The target was the head-tail joining protein from Jeongeupia, possibly a single domain of it.

Target sequence: MGSPADRHLYGSLRSLLRTFGEPAVLDDGTVIRVLFDAPVKLEGLPGGISLVDNLPTARYRLADLPAGTTTLHRRLITLRGQTWLVANVEPGDDGTERAQLGVRS

Starting binder sequence: SYEEIEKKAKKEMIKQLKDRLKDILKELKEVFKGSKKRKKKLKKLRRALKKMLRKADESESVDDVRDIISKVINELFDFIDELSEEEEEN

All structures and binding outcomes described here were computed, and none was measured.

## Variant 1: F77N

With F77N on the binder, predicted affinity fell sharply relative to the parent, here the starting design. F77, on the binder's third helix, had packed against target L13, R14, L17, R59, D94 and T96. The variant could not be placed reliably on the target, so its contacts were unknown. A small amide would probably be a poor substitute for a ring lying among leucines and the aliphatic stems of arginines.

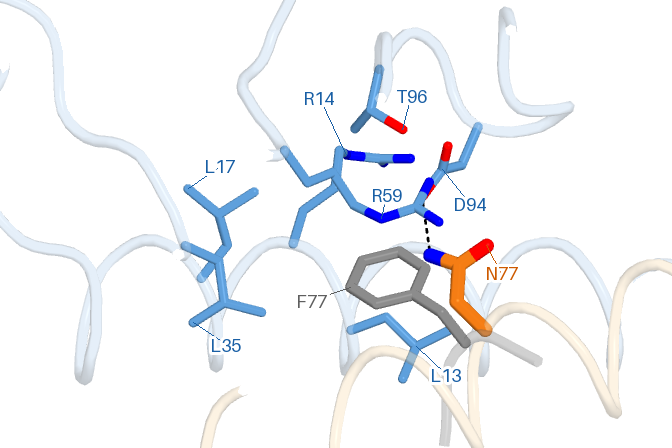
Binder F77N near target L13, L17, R59 and T96, with the old side chain gray, the new one orange and target residues blue. Only one of the repeated predictions is pictured each time, with dashes for its possible hydrogen bonds; the text counts only contacts that most of the models share.

## Variant 2: N74L

The N74L substitution was about neutral for predicted affinity. On helix 3, N74 had hydrogen-bonded to target R59 and rested against R98, whereas leucine packed on target L35, D37 and R59. Binder D81 gained a salt bridge to R59, while binder S70 lost its hydrogen bond to the target backbone at F36. The gains and losses may have cancelled at this partly polar site, and N74 was retained.

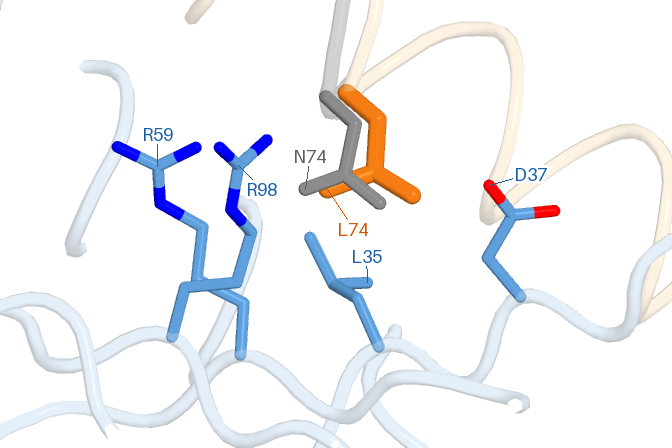
Binder N74L with target L35, D37, R59 and R98.

## Variant 3: F77Y

The computed verdict on F77Y was weaker binding. Tyrosine hydrogen-bonded to target D94 and touched Y10, L13 and R59, but gave up phenylalanine's contacts with R14, L17 and T96. Binder D78 also lost its salt bridge to target R59. Accommodating the hydroxyl apparently drew the ring from its seat, at a cost the new bond did not repay. The parent was kept.

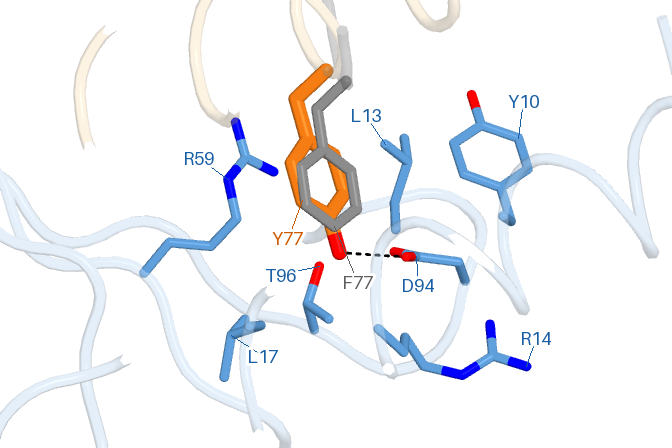
Binder F77Y with target Y10, L13, L17, R59, D94 and T96.

## Variant 4: R66Y+I80L

With R66Y+I80L, predicted affinity rose above the parent's. Near one end of helix 3, R66 had only grazed target E22 and R80, whereas tyrosine lay against G21 and E22. Farther along, L80 kept isoleucine's contacts with target Y10 and L13, reached L9, and made a backbone hydrogen bond to Y10. Binder D63 also engaged target R80, including through a salt bridge, although binder S84 lost its hydrogen bond to Y10.

Better packing at either site could have helped, as could removing a positive charge near target R80, but the mutations were never separated. Both were carried forward in the new parent.

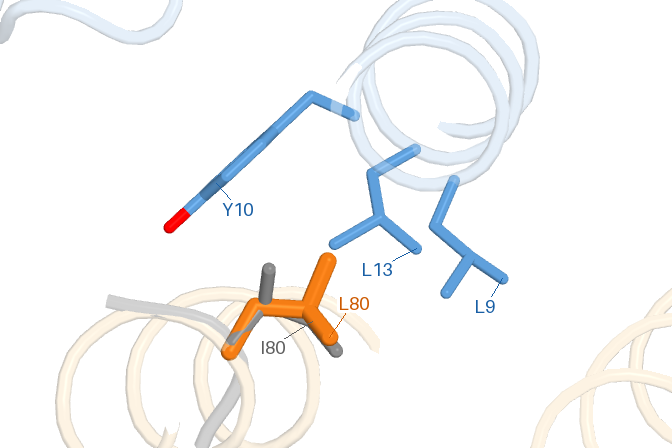
Binder I80L with target L9, Y10 and L13.

## Variant 5: I24Y+E60K

The I24Y+E60K pair greatly reduced predicted affinity. I24, on helix 1, had packed against target S12 and L16, while E60 sat in a binder loop without steady target contact. No dependable pose emerged. The interface residue was the more obvious suspect, but this variant alone could not exclude the charge reversal. Neither mutation was kept.

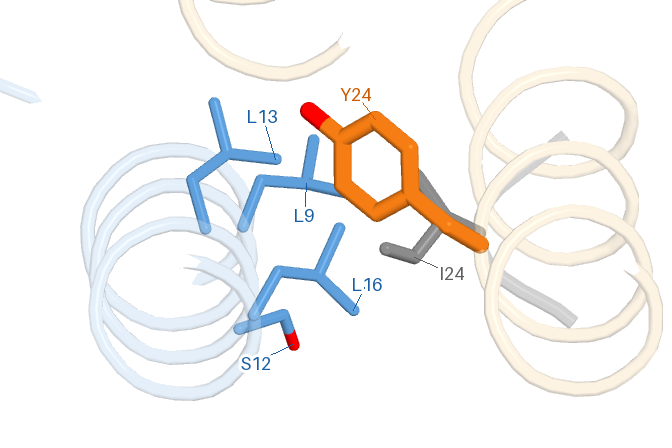
Binder I24Y, with the variant laid onto the parent's pose, near target L9, S12, L13 and L16.

## Variant 6: K71N+D78E

For K71N+D78E, modelled binding worsened substantially. Both positions lie on helix 3. K71 had formed a salt bridge with target D37, which the shorter, neutral asparagine scarcely reached. D78 had paired with target R59 and R98, but glutamate held only R98. Binder D63 also lost its salt bridge and backbone hydrogen bond to target R80. Weakened charge pairing was a plausible cause, though it could not be assigned to either mutation, and both were dropped.

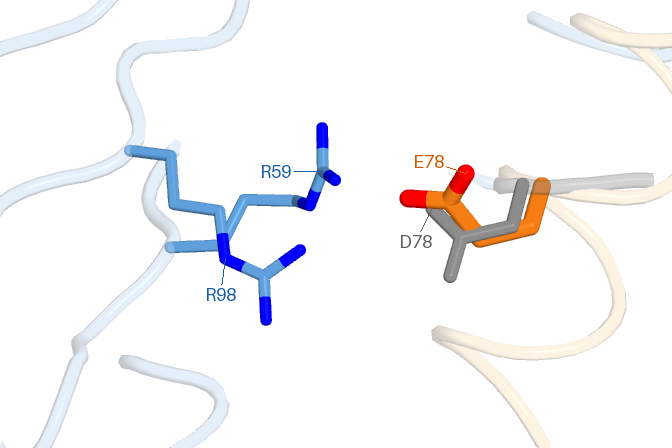
Binder D78E with target R59 and R98.

## Variant 7: I24Y

With I24Y alone, predicted affinity fell far below the parent's. Again there was no reliable pose, so the earlier loss had not required E60K. Tyrosine may have been unable to replace isoleucine against target S12 and L16 without pushing its hydroxyl into nonpolar surroundings, but there were no contacts to confirm this. I24 stayed.

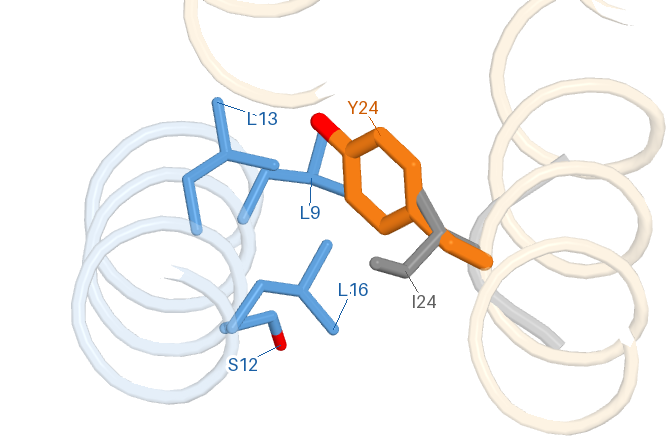
Binder I24Y, with the variant laid onto the parent's pose, beside target L9, S12, L13 and L16.

## Variant 8: L17I+R20W

The L17I+R20W substitutions on helix 1 reduced predicted affinity. Binder L17 had touched target L16 and F20, while isoleucine reached only F20. Tryptophan preserved binder R20's packing on those same residues, but its hydrogen bond to target S15 became a simple packing contact. Arginine may suit this spot because it combines a nonpolar stem with a polar tip. Either mutation could have caused the loss, and neither was kept.

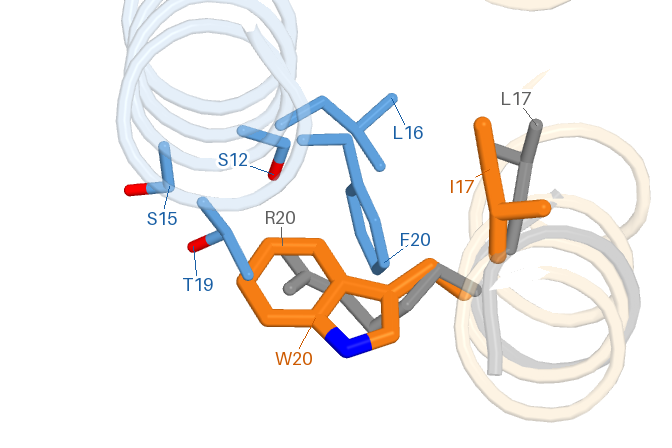
Binder L17I+R20W with target S15, L16 and F20.

## Variant 9: D81S+L83A

Computed binding held roughly steady with D81S+L83A, toward the far end of helix 3. D81 had hydrogen-bonded to target Y10 while sitting close to the like-charged D94. Serine hardly touched Y10 but removed that repulsion, so the effects may have offset each other. Neither leucine nor alanine at binder position 83 made steady target contact. The parent was unchanged.

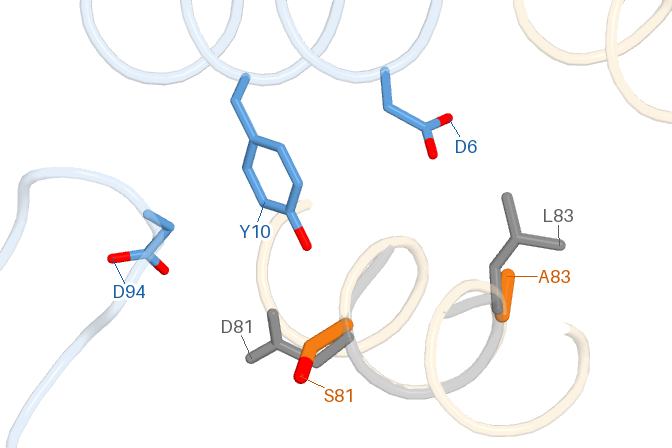
Binder D81S+L83A with target D6, Y10 and D94.

## Variant 10: S84V

With S84V on the binder, predicted affinity increased. In the parent, this helix 3 serine only brushed target D6 and Y10, whereas valine packed against both. Since serine was no longer hydrogen-bonding to Y10, there was probably little to lose by replacing it with a small hydrophobe that could cover part of the ring. This variant, carrying R66Y+I80L+S84V, became the parent.

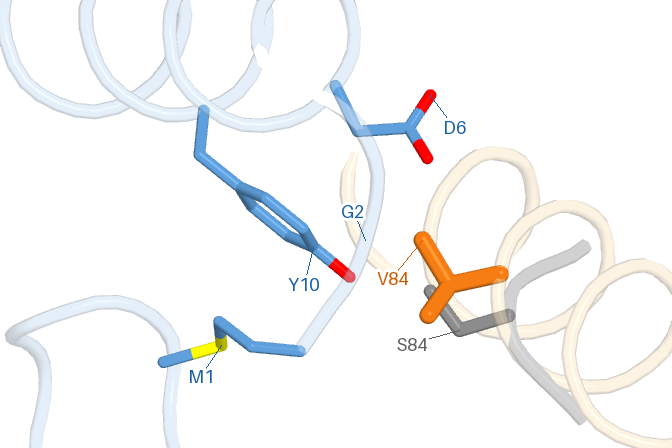
Binder S84V with target D6 and Y10.

## Variant 11: F77M+V84I

The F77M+V84I pair strongly reduced predicted affinity. In this parent, F77 contacted target Y10, L13, L17, R59, D94 and T96. Methionine kept L13 and R59 and picked up R14, but lost the rest, and binder N74 came away from target L35. I84 touched D6 and Y10 just as valine had. The contacts suggested that a flexible chain replaced the flat ring poorly, although a cost from V84I could not be excluded. Both were discarded.

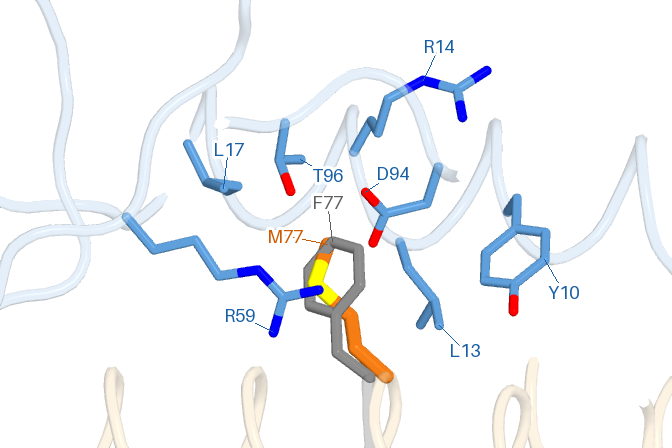
Binder F77M with target Y10, L13, R14, L17, R59 and T96.

## Variant 12: F77A

The computed verdict on F77A was much weaker binding. Of the ring's partners on the target, alanine reached only L13. The changes extended well beyond this site, as binder R20 left target F20 and binder D63 lost its polar links to target R80. Together with the other replacements, this suggested that F77 was an anchor whose size, shape and nonpolar character all mattered. It was retained.

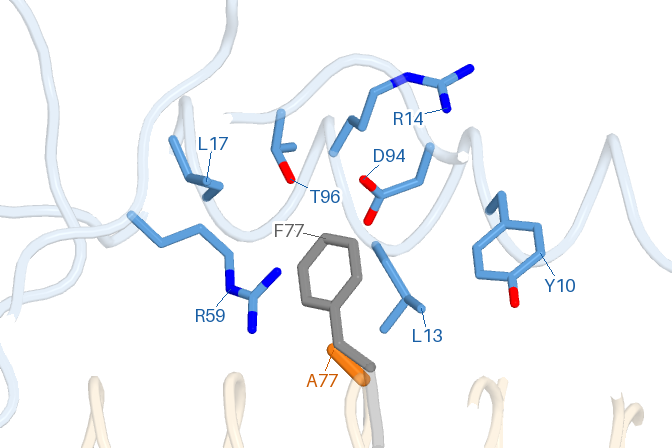
Binder F77A with target Y10, L13, L17, R59, D94 and T96.

## Variant 13: I24F+E87G

With I24F+E87G, predicted affinity roughly matched the parent's. F24 kept target S12 but exchanged L16 for L9 and L13, and binder E27 lost its packing on L9. Near the end of helix 3, glycine removed E87's unfavorable approach to target D6 and made no steady contact itself.

Position 24 could therefore accommodate a ring, hinting that tyrosine's hydroxyl had mattered more than its bulk. However, relief of repulsion by E87G could have masked a cost from I24F. Neither mutation was adopted.

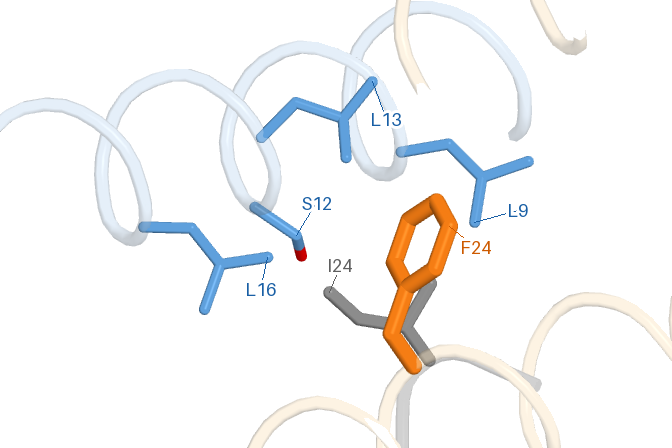
Binder I24F with target L9, S12, L13 and L16.

## Variant 14: I24L

The I24L substitution sharply reduced predicted affinity. Where isoleucine had packed on target S12 and L16, leucine met S15, L16 and F20, farther along the target helix. Binder E27 lost contact with target L9, and binder D63 lost its packing and backbone hydrogen bond to target R80. The pose had apparently shifted, though the contacts did not explain why moving one methyl branch should do so much. Hydrophobicity alone seemed insufficient here, and I24 stayed.

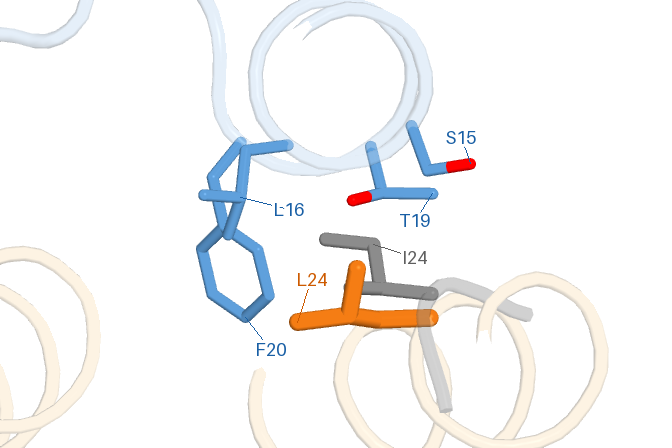
Binder I24L, with the parent laid onto the new pose, near target S15, L16, T19 and F20.

## Variant 15: S70P

Modelled binding worsened with S70P. This helix 3 serine had packed on target L35 and hydrogen-bonded to the backbone of F36. Proline touched both residues but could not donate that bond, and it may also have strained the helix. Binder K71, I73 and N74 gained contacts, while binder Q16 and R20 came away from target F20 and binder D63 lost its backbone hydrogen bond to target R80. Serine was kept.

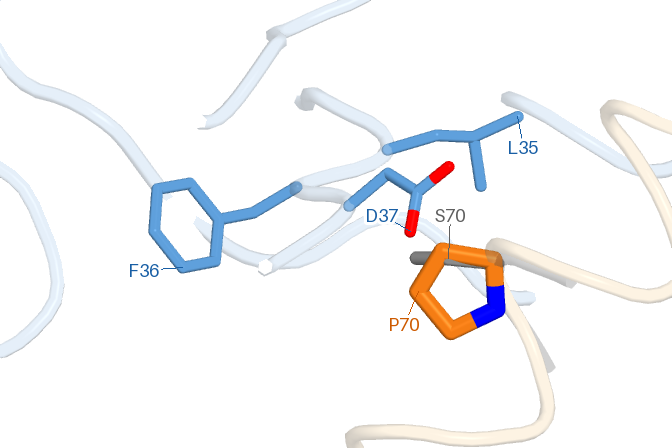
Binder S70P with target L35, F36 and D37.

## Variant 16: I69M

With I69M on the binder, predicted affinity stayed about level with the parent's. Both side chains packed from helix 3 onto target F20, and in the variant binder I73 touched that ring too. Either hydrophobe seemed able to cover it adequately, and the mutation was not carried forward.

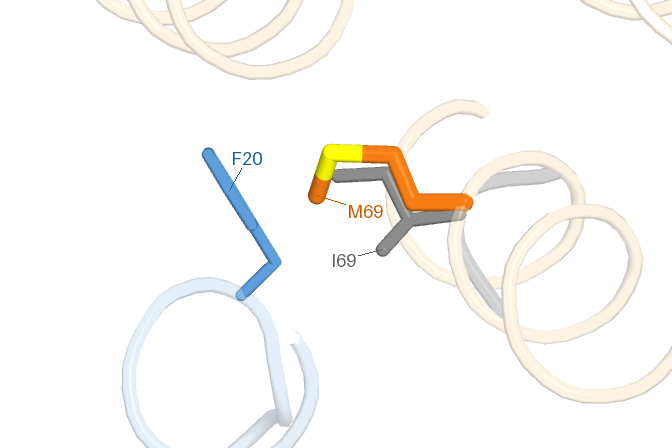
Binder I69M with target F20.

## Variant 17: L83Q

The L83Q substitution left predicted affinity essentially unchanged. L83 had only skimmed target D6, and glutamine made no steady contact. Binder D78 gained a salt bridge to target R59 without evident benefit. As with the earlier alanine, this helix 3 position appeared peripheral, and leucine remained.

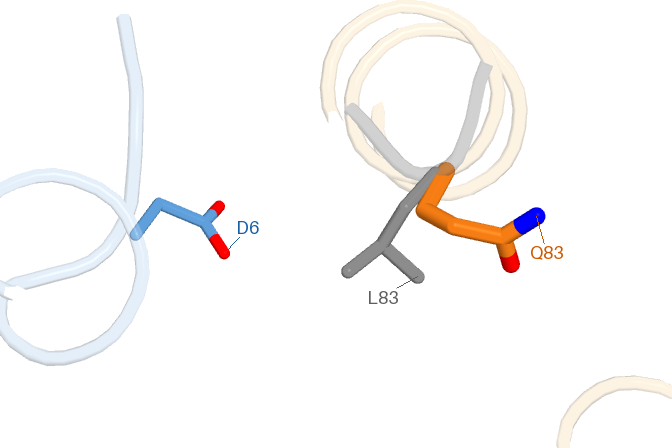
Binder L83Q with target D6.

## The final design and what the target favored

The best design was variant 10, carrying R66Y+I80L+S84V. It was predicted to bind better than the starting design, with a confidently modelled interface.

Final binder sequence: SYEEIEKKAKKEMIKQLKDRLKDILKELKEVFKGSKKRKKKLKKLRRALKKMLRKADESESVDDVYDIISKVINELFDFLDELVEEEEEN

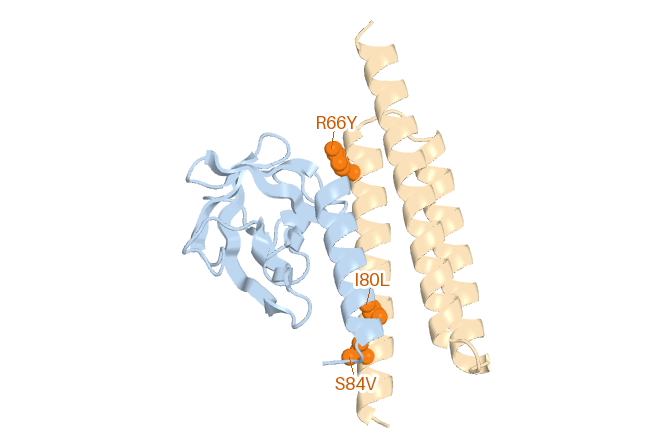
The whole final complex, with the target pale blue, the binder pale orange and the side chains that differ from the start as orange spheres.

The predictions favored close nonpolar packing along the target helix bearing L9, Y10, L13, L16, L17 and F20. Binder position 77 called for phenylalanine, seated between that helix and target R59, D94 and T96, and every variant replacing it fared worse. Position 24 favored isoleucine against target S12 and L16, with phenylalanine tolerated alongside E87G. Valine at 84 improved on serine beside target Y10. Leucine at 80, against target L9, Y10 and L13, and tyrosine at 66, against target G21 and E22, were favored as a pair.

Around this core, the predictions supported keeping the polar partners: binder S70 for the target backbone at F36, K71 for target D37, and D63 and D67 for target R80. Variants altering K71 with D78, or binder L17 with R20, lost predicted affinity. There was more latitude at binder position 69, which took isoleucine or methionine, at 74, which took asparagine or leucine, and at 81 and 83.

The changes to avoid, according to the models, were a smaller or more polar side chain at 77, tyrosine or leucine at 24, and proline at 70.